# Reading an antibody interface with Fumarase D

The starting design is an antibody Fv that sits against helices and adjoining loops of Fumarase D from Enterobacterales, mainly through its heavy chain (HC), with help from its light chain (LC). All structures and changes in binding here are computational predictions, and none is measured.

Target sequence: MPQQNDFSEAKAICNEIGGAVLEVLGRKRALSVQSLIDIIEEARAGNFIYTVERKQRMERAVYILKKFIQP

Starting design: VH: QVQLQQSGPRLVRPSQTLSLTCAISGDTSNTGSYYWSWIRQSPSRGLEWLGRTLLTSSGANDYAVSVKSRITVNPDTSRNQFTLQLNSVTPEDTALYYCARSPGFYGEYANAFDYWGQGTLVTVSS VL: QSALTQPASVSGSPGQSITISCTGTSSDIGFWNFVSWYQQHPDKAPKVLLYEVSKRPSGVSSRFSGSKSGNTASLTISGLQAEDQADYHCSSLASITTTVFGGGTKLTVL

Predicted structure:
């Protein structure tokens, strides 16, 4: 597989996390790894329509973030 | 999907408070994930964004600099509605007022106003 | 008066293409790629036509396209039709929490 596909997907996951940061700040919530997870999970649970690719990126972003949370 | 229905007085005297209500119906399962704005329109100014709230118990309010000292937008989560209060009005506040929804960064129509109320023409005169 | 500058009016004949510009400062439009366009027929509320500069909602004709370069966004309507006669408004994210609008453009179809 081309190296560009891996790099492009990594940047797309970073964009999901960056979007979550902007949303947490805009909603005036405390910025934390948990609040980033909550924002992405709330968006996934909503009535919004996402492409399959975007849903996968959102899932991967949450997966990464959860590694930094204590249960 | 959702409908925004506006109500409130259409004539307000100078120096008083303009108050409007926007009621949300239809698919209300996720109203707390959207921003709810007031936007007004006049021949001299076109569309003018006034402010917004998040429809949650704590809100999350942002206001245009031009009206920041006079405006309050109040969410009412129990009734799925939100209100505009604009204090100390003058005839220059005469406009067609709209409420509108925006999904923020994560929605399908990110940072756009995808649903609008029917509009309420408010006249400020003595 | 408006944060974004649009021409007051534009006209074209059926079948032609027209372009409406929307210009502001770097902070009001240049920094973000969150420009939206709205079509408004008389006595109706605005309806979203484009978002994120160039994306079309479901049900919006491919005759409508958008672009942005520097501090100027553009709406292009190709294959102009009588029902395109309306007011057109641009908006942009001006910060993570604020939105600004243009003054509006009246399109007349000759």
């Amino acid at each position: 597989m081309p190296q560009q596909n891996d790099f492009s997907e990594a940047k797309a996951i970073c964009n999901e996390i960056g979007g979550a940061v902007l949303e947490v700040l805009g909603r005036k919530r405390a910025l934390s790894v948990q609040s980033l997870i909550d924002i992405i999970e709330e968006a996934r649970a909503g009535n919004f329509i996402y492409t399959v690719e975007r849903k996968q990126r959102m899932e991967r972003a949450v997966y990464i973030l959860k590694k930094f949370i204590q249960p | 999907q959702v409908q925004l229905q506006q109500s409130g007085p259409r004539l307000v005297r100078p120096s008083q408070t303009l108050s409007l209500t926007c009621a949300i119906s239809g698919d209300t399962s996720n109203t707390g994930s959207y921003y709810w704005s007031w936007i007004r329109q006049s021949p001299s100014r076109g569309l003018e964004w006034l402010g917004r709230t998040l429809l949650t118990s704590s809100g999350a309010n942002d206001y245009a600099v031009s009206v920041k000292s006079r405006i309050t937008v109040n969410p009412d989560t129990s009734r799925n509605q939100f209100t505009l209060q604009l204090n100390s009005v003058t005839p220059e506040d005469t406009a067609l007022y709209y409420c509108a929804r925006s999904p923020g960064f994560y929605g399908e129509y990110a940072n756009a106003f995808d649903y609008w109320g029917q509009g309420t023409l408010v006249t400020v005169s003595s | 008066q408006s944060a974004l500058t649009q021409p007051a009016s534009v006209s074209g004949s059926p079948g032609q293409s027209i372009t409406i510009s929307c210009t502001g400062t770097s902070s009001d439009i240049g920094f973000w790629n969150f420009v939206s366009w709205y079509q408004q027929h008389p006595d109706k509320a605005p309806k979203v036509l484009l978002y994120e500069v160039s994306k079309r909602p479901s049900g919006v004709s491919s005759r409508f396209s958008g672009s942005k370069s520097g501090n100027t966004a553009s709406l292009t309507i190709s294959g102009l039709q009588a029902e395109d006669q309306a007011d057109y408004h641009c908006s942009s994210l001006a910060s993570i929490t604020t939105t600004v609008f243009g003054g509006g453009t009246k399109l007349t179809v000759l």

Numbering is sequential along each chain. Antibody residues are marked HC or LC, and unmarked residues belong to the target.

In the predicted complex, HC Tyr106 nestles among Gly19, Ala20, Ile39, Ala43 and Met58, beside HC Phe105 on Leu22. The first HC binding loop reaches Asn47 and Phe48, while HC Asp62 forms a salt bridge with Lys28.

## Variant 1

Q: HC Ser33 hydrogen-bonds to Arg27 through its backbone, and HC Ser102 has no steady contact. What follows from changing HC serine 33 to alanine and HC serine 102 to leucine?

A: The calculation favors the pair, making this the best design so far. HC Ala33 rests against Phe48, which may suit its methyl group, though contact-free HC Leu102 could also contribute.

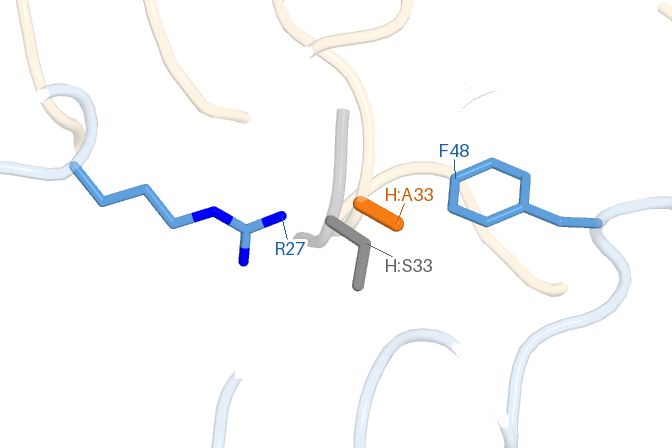
HC serine 33 to alanine near Arg27 and Phe48, with the old side chain gray, the new orange and target residues blue. The close-ups each come from a single predicted structure, whose polar contacts are dashed; the text goes by what most predictions agree on, which may be fewer bonds.

## Variant 2

Q: HC Ala33 and HC Tyr34 touch Phe48, HC Tyr35 hydrogen-bonds to Glu23, and HC Glu108 grazes Ile49. What about HC alanine 33 to leucine, tyrosine 34 to tryptophan, tyrosine 35 to asparagine and glutamate 108 to threonine?

A: This is a poorer predicted binder. HC Leu33 adds packing, but HC Asn35 has no steady contact, a loss that may outweigh the gain.

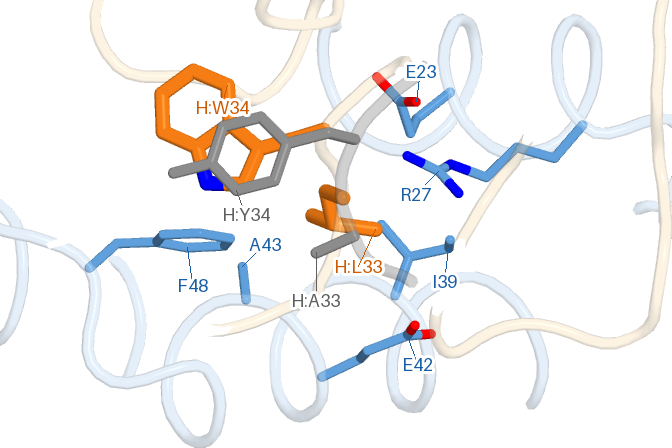
HC alanine 33 to leucine and tyrosine 34 to tryptophan, near Arg27, Glu42 and Phe48.

## Variant 3

Q: HC Ser29 hydrogen-bonds to Asn47, HC Gly104 grazes Glu23, HC Phe105 contacts Leu22 and Glu23, and LC Ile96 touches Leu25. How do HC serine 29 to threonine, glycine 104 to alanine and phenylalanine 105 to leucine fare with LC isoleucine 96 to tyrosine?

A: They are predicted to be very harmful. The complex cannot be modelled reliably, so contacts offer no explanation.

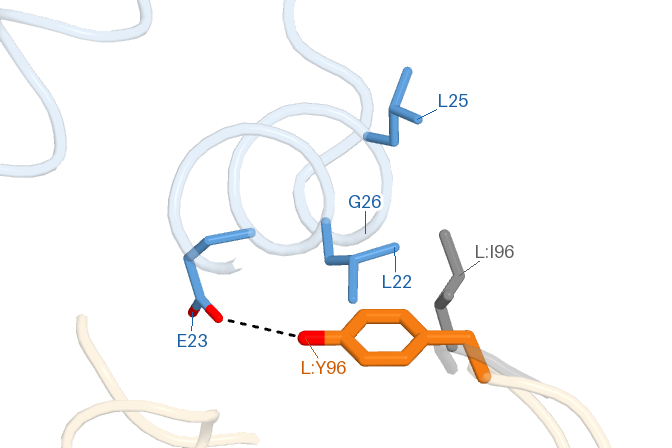
LC isoleucine 96 to tyrosine, near Leu22 and Leu25.

## Variant 4

Q: HC Ala60 touches Arg27, HC Asn61 grazes Lys28, and HC Phe105 and LC Ile96 cover Leu22 and Leu25. What if HC alanine 60 to glutamine, asparagine 61 to glutamine and phenylalanine 105 to histidine accompany LC isoleucine 96 to tryptophan?

A: The calculation strongly disfavors them and finds no dependable placement. Crowding around LC position 96 is one possible cause.

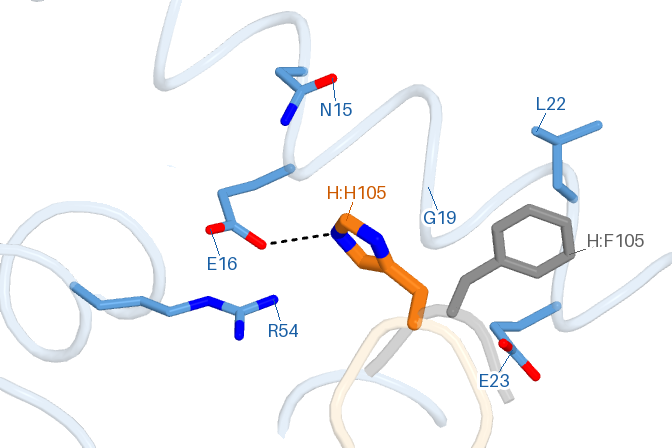
HC phenylalanine 105 to histidine, near Gly19, Leu22 and Glu23.

## Variant 5

Q: HC Gly32 skims Arg27, and HC Ala33 meets Phe48. What do HC glycine 32 to tryptophan and alanine 33 to valine do?

A: They are predicted to be harmless but are not kept. Both new residues hydrogen-bond to Arg27 through their backbones, suggesting the larger side chains add little.

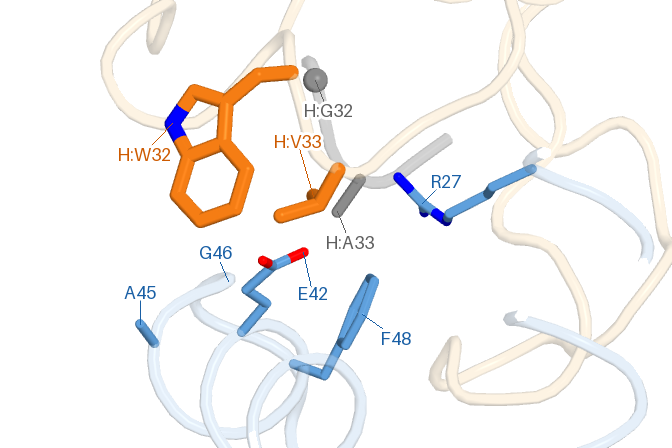
HC glycine 32 to tryptophan and alanine 33 to valine, near Arg27 and Phe48.

## Variant 6

Q: HC Ser29 hydrogen-bonds to Asn47, and HC Phe105 leans on Leu22. How about HC serine 29 to lysine with phenylalanine 105 to valine?

A: Predicted binding is about the same, and neither is kept. HC Lys29 lies against Asn47, while HC Val105 touches Gly19 and retains the backbone bond to Glu23. The aromatic ring appears dispensable here.

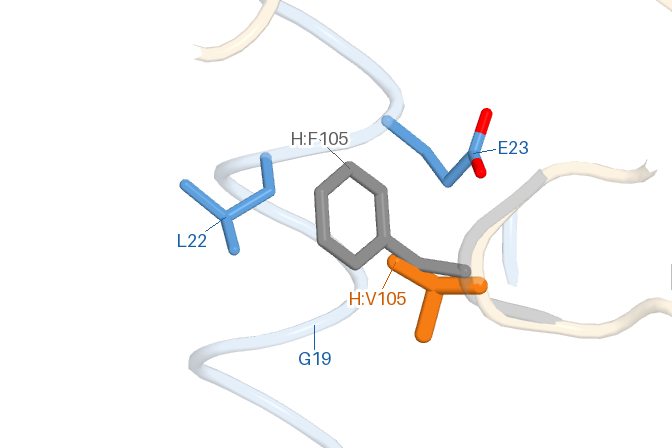
HC phenylalanine 105 to valine, near Gly19, Leu22 and Glu23.

## Variant 7

Q: HC Asn30 brushes Gly46, Asn47 and Phe48, and HC Gly107 brushes Phe48 and Arg54. What comes of HC asparagine 30 to serine and glycine 107 to tyrosine?

A: The calculation is indifferent, so the best design so far stands. HC Tyr107 settles against Ala43 and Phe48, but HC Tyr106 loses interactions with Glu16, Ile39 and Tyr50, perhaps cancelling the benefit.

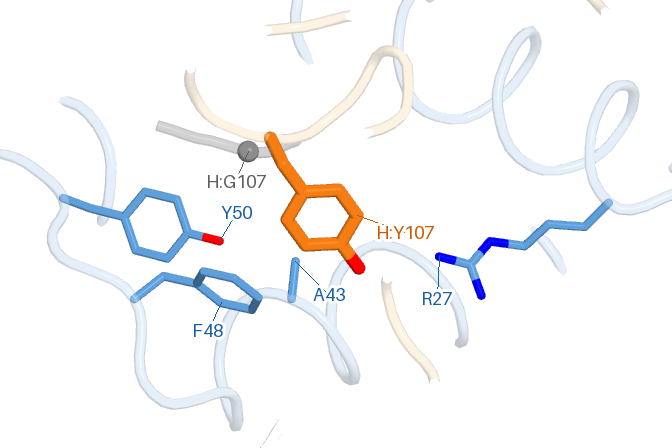
HC glycine 107 to tyrosine, near Ala43 and Phe48.

## Variant 8

Q: HC Asn30 skims the Asn47 loop, HC Leu54 touches Arg27, and HC Phe105 and LC Ile96 meet Leu22 and Leu25. What about HC asparagine 30 to tyrosine, leucine 54 to tyrosine and phenylalanine 105 to isoleucine, plus LC isoleucine 96 to phenylalanine?

A: The result is a poorer predicted binder with no trustworthy structure. An aromatic at LC position 96 again accompanies a setback, though it is never tested alone.

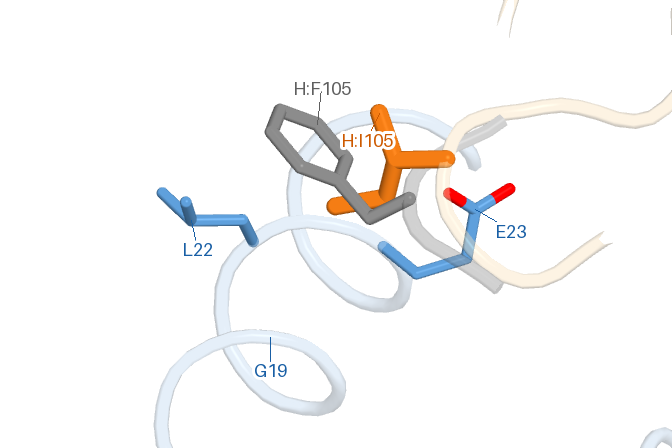
HC phenylalanine 105 to isoleucine, near Gly19, Leu22 and Glu23.

## Variant 9

Q: HC Arg52 grazes Gly26, and HC Ala60 rests on Arg27. How do HC arginine 52 to histidine and alanine 60 to aspartate fare?

A: The calculation disfavors them. HC His52 has no steady contact, and HC Asp60 only skims Arg27. The acid may pay for shedding water without gaining a salt bridge.

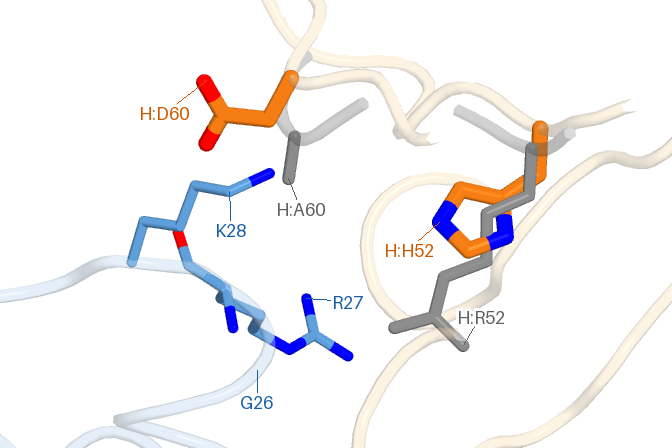
HC alanine 60 to aspartate and arginine 52 to histidine, near Gly26, Arg27 and Lys28.

## Variant 10

Q: With HC Arg52 near Gly26 and HC Leu54 against Arg27, what follows from HC arginine 52 to asparagine and leucine 54 to glutamate?

A: The pair is predicted to be harmful, although HC Glu54 forms salt bridges with Arg27 and Arg29. Losing HC Arg52, or the bond from HC Tyr35 to Glu23, may cost more than these return.

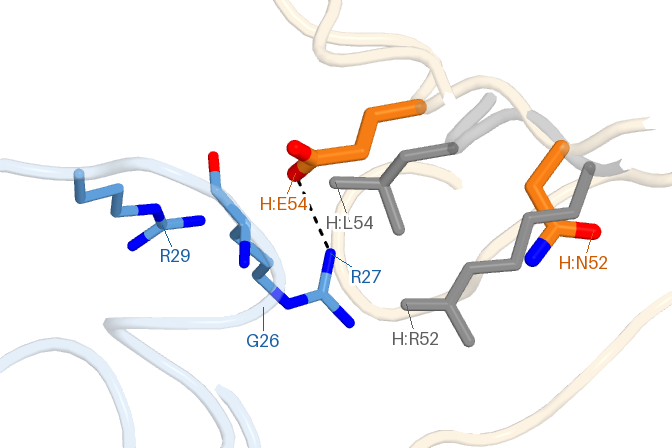
HC leucine 54 to glutamate and arginine 52 to asparagine, near Gly26, Arg27 and Arg29.

## Variant 11

Q: HC Ser29 hydrogen-bonds to Asn47, HC Ala33 touches Phe48, HC Gly107 brushes Phe48 and Arg54, and HC Glu108 grazes Ile49. What about HC serine 29 to glutamine, alanine 33 to serine, glycine 107 to phenylalanine and glutamate 108 to lysine?

A: This is a better predicted binder and becomes the best design so far. HC Phe107 fits against Arg27, Glu42, Ala43 and Phe48, HC Ser33 hydrogen-bonds to Glu42 and Arg27, and HC Gln29 holds Asn47. The ring plausibly fills space that glycine leaves empty, but no mutation can take sole credit.

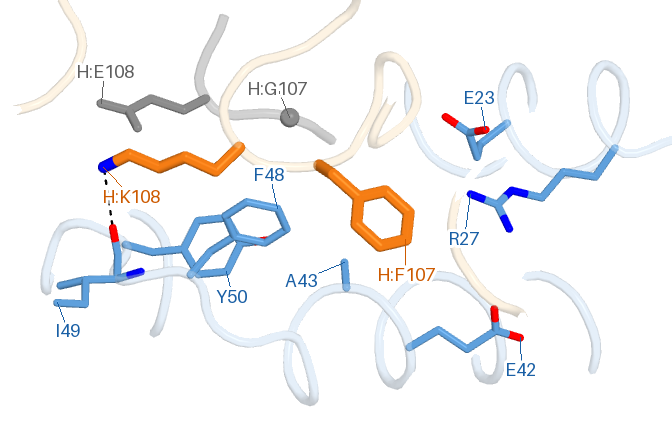
HC glycine 107 to phenylalanine and glutamate 108 to lysine, near Arg27, Ala43, Phe48 and Ile49.

## Variant 12

Q: HC Ser33 and HC Phe107 both engage Arg27 and Glu42. What do HC serine 33 to glycine and phenylalanine 107 to tyrosine do?

A: They are disfavored by the calculation. HC Gly33 loses serine's bonds, and HC Tyr107 hydrogen-bonds to Glu42 but packs only against Ala43. Accommodating the hydroxyl may displace the ring.

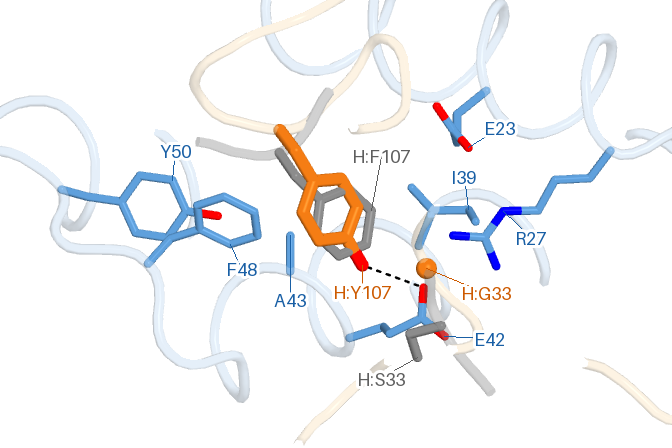
HC phenylalanine 107 to tyrosine and serine 33 to glycine, near Arg27, Glu42 and Ala43.

## Variant 13

Q: HC Gln29 hydrogen-bonds to Asn47, and HC Tyr35 now to the backbone of Gly26 and Arg27. How about HC glutamine 29 to histidine and tyrosine 35 to threonine?

A: This is a far poorer predicted binder, with no reliable placement. Together with variant 2, it suggests that shortening HC residue 35 is costly.

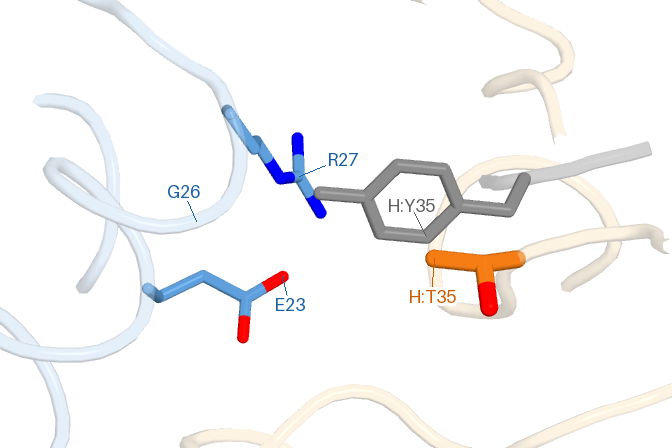
HC tyrosine 35 to threonine, near Glu23, Gly26 and Arg27.

## Variant 14

Q: HC Tyr35 bonds to the target backbone, while HC Tyr106 fills its pocket and hydrogen-bonds to Glu16. What comes of HC tyrosine 35 to phenylalanine and tyrosine 106 to tryptophan?

A: The mutations are predicted to be harmful. HC Phe35 lies on Arg27 and HC Trp106 packs widely, but both lose their side-chain hydrogen bonds, a plausible cause.

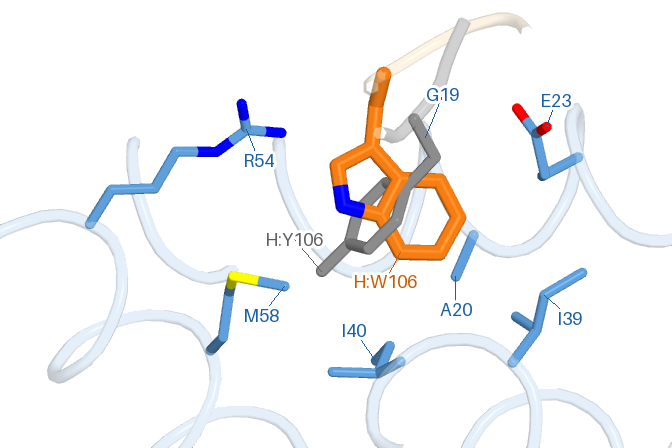
HC tyrosine 106 to tryptophan, near Ala20, Ile39, Ile40 and Met58.

## Variant 15

Q: HC Ser33 hydrogen-bonds to Glu42, and HC Tyr106 to Glu16. What about HC serine 33 to glutamine and tyrosine 106 to asparagine?

A: The pair is predicted to be harmless but is not kept. HC Gln33 rests on Glu42, and HC Asn106 hydrogen-bonds to the backbone of Glu16 and Ala20, perhaps offsetting its reduced packing.

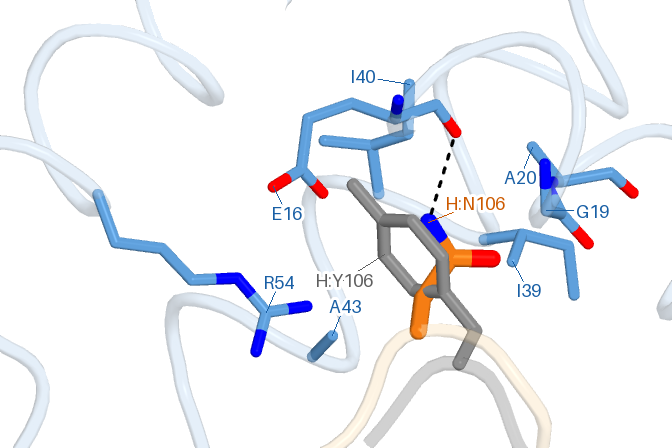
HC tyrosine 106 to asparagine, near Glu16, Gly19 and Ala20.

## Variant 16

Q: Neither HC Leu102 nor HC Ala110 steadily touches the target. What follows from HC leucine 102 to serine and alanine 110 to proline?

A: The calculation favors the pair, and both are kept. Neither gains contact, but HC Asn30 now engages Gly46 and Asn47, while HC Tyr35 loses its bonds to the target backbone. Proline may act indirectly by stiffening the third HC binding loop.

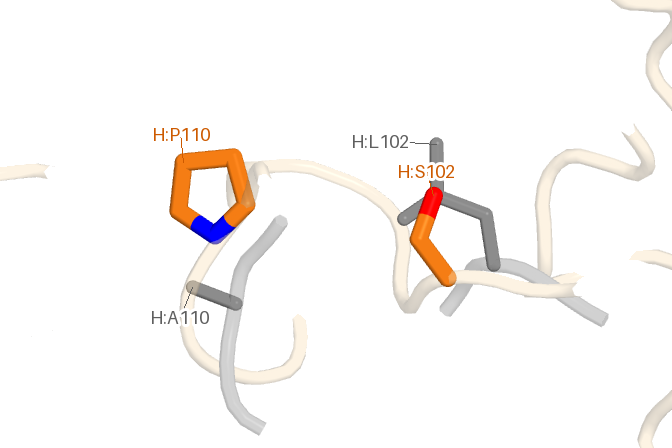
HC leucine 102 to serine and alanine 110 to proline, with no target residue close enough to draw.

## What the target wants

Variant 16 is the best overall, a far better predicted binder than the start, with a moderately confident interface. It carries HC Gln29, Phe107, Lys108 and Pro110, while HC positions 33 and 102 are serine again.

Final design: VH: QVQLQQSGPRLVRPSQTLSLTCAISGDTQNTGSYYWSWIRQSPSRGLEWLGRTLLTSSGANDYAVSVKSRITVNPDTSRNQFTLQLNSVTPEDTALYYCARSPGFYFKYPNAFDYWGQGTLVTVSS VL: QSALTQPASVSGSPGQSITISCTGTSSDIGFWNFVSWYQQHPDKAPKVLLYEVSKRPSGVSSRFSGSKSGNTASLTISGLQAEDQADYHCSSLASITTTVFGGGTKLTVL

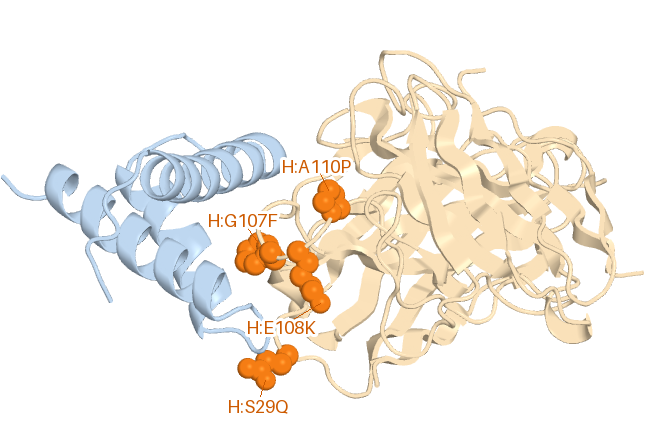
The final complex, with the target pale blue, the binder pale orange and side chains that differ from the start as orange spheres.

The predictions favor an interface centered on HC positions 105 to 107. The first suits nonpolar phenylalanine or valine. The second suits a side chain that both packs and hydrogen-bonds to Glu16, as tyrosine and asparagine do. The third seems to prefer phenylalanine to tyrosine beside Ala43 and Phe48, with HC Pro110 possibly supporting the loop.

Around this center, the favored design places polar HC Gln29 and HC Asn30 at Asn47, HC Ser33 at Glu42, nonpolar HC Leu54 and HC Ala60 along Arg27, and acidic HC Asp62 at Lys28.

The predictions discourage aromatics at LC position 96, short side chains at HC position 35, and replacing HC Arg52 while adding an acid near Arg27. Because every variant combines mutations, each of these preferences remains an inference.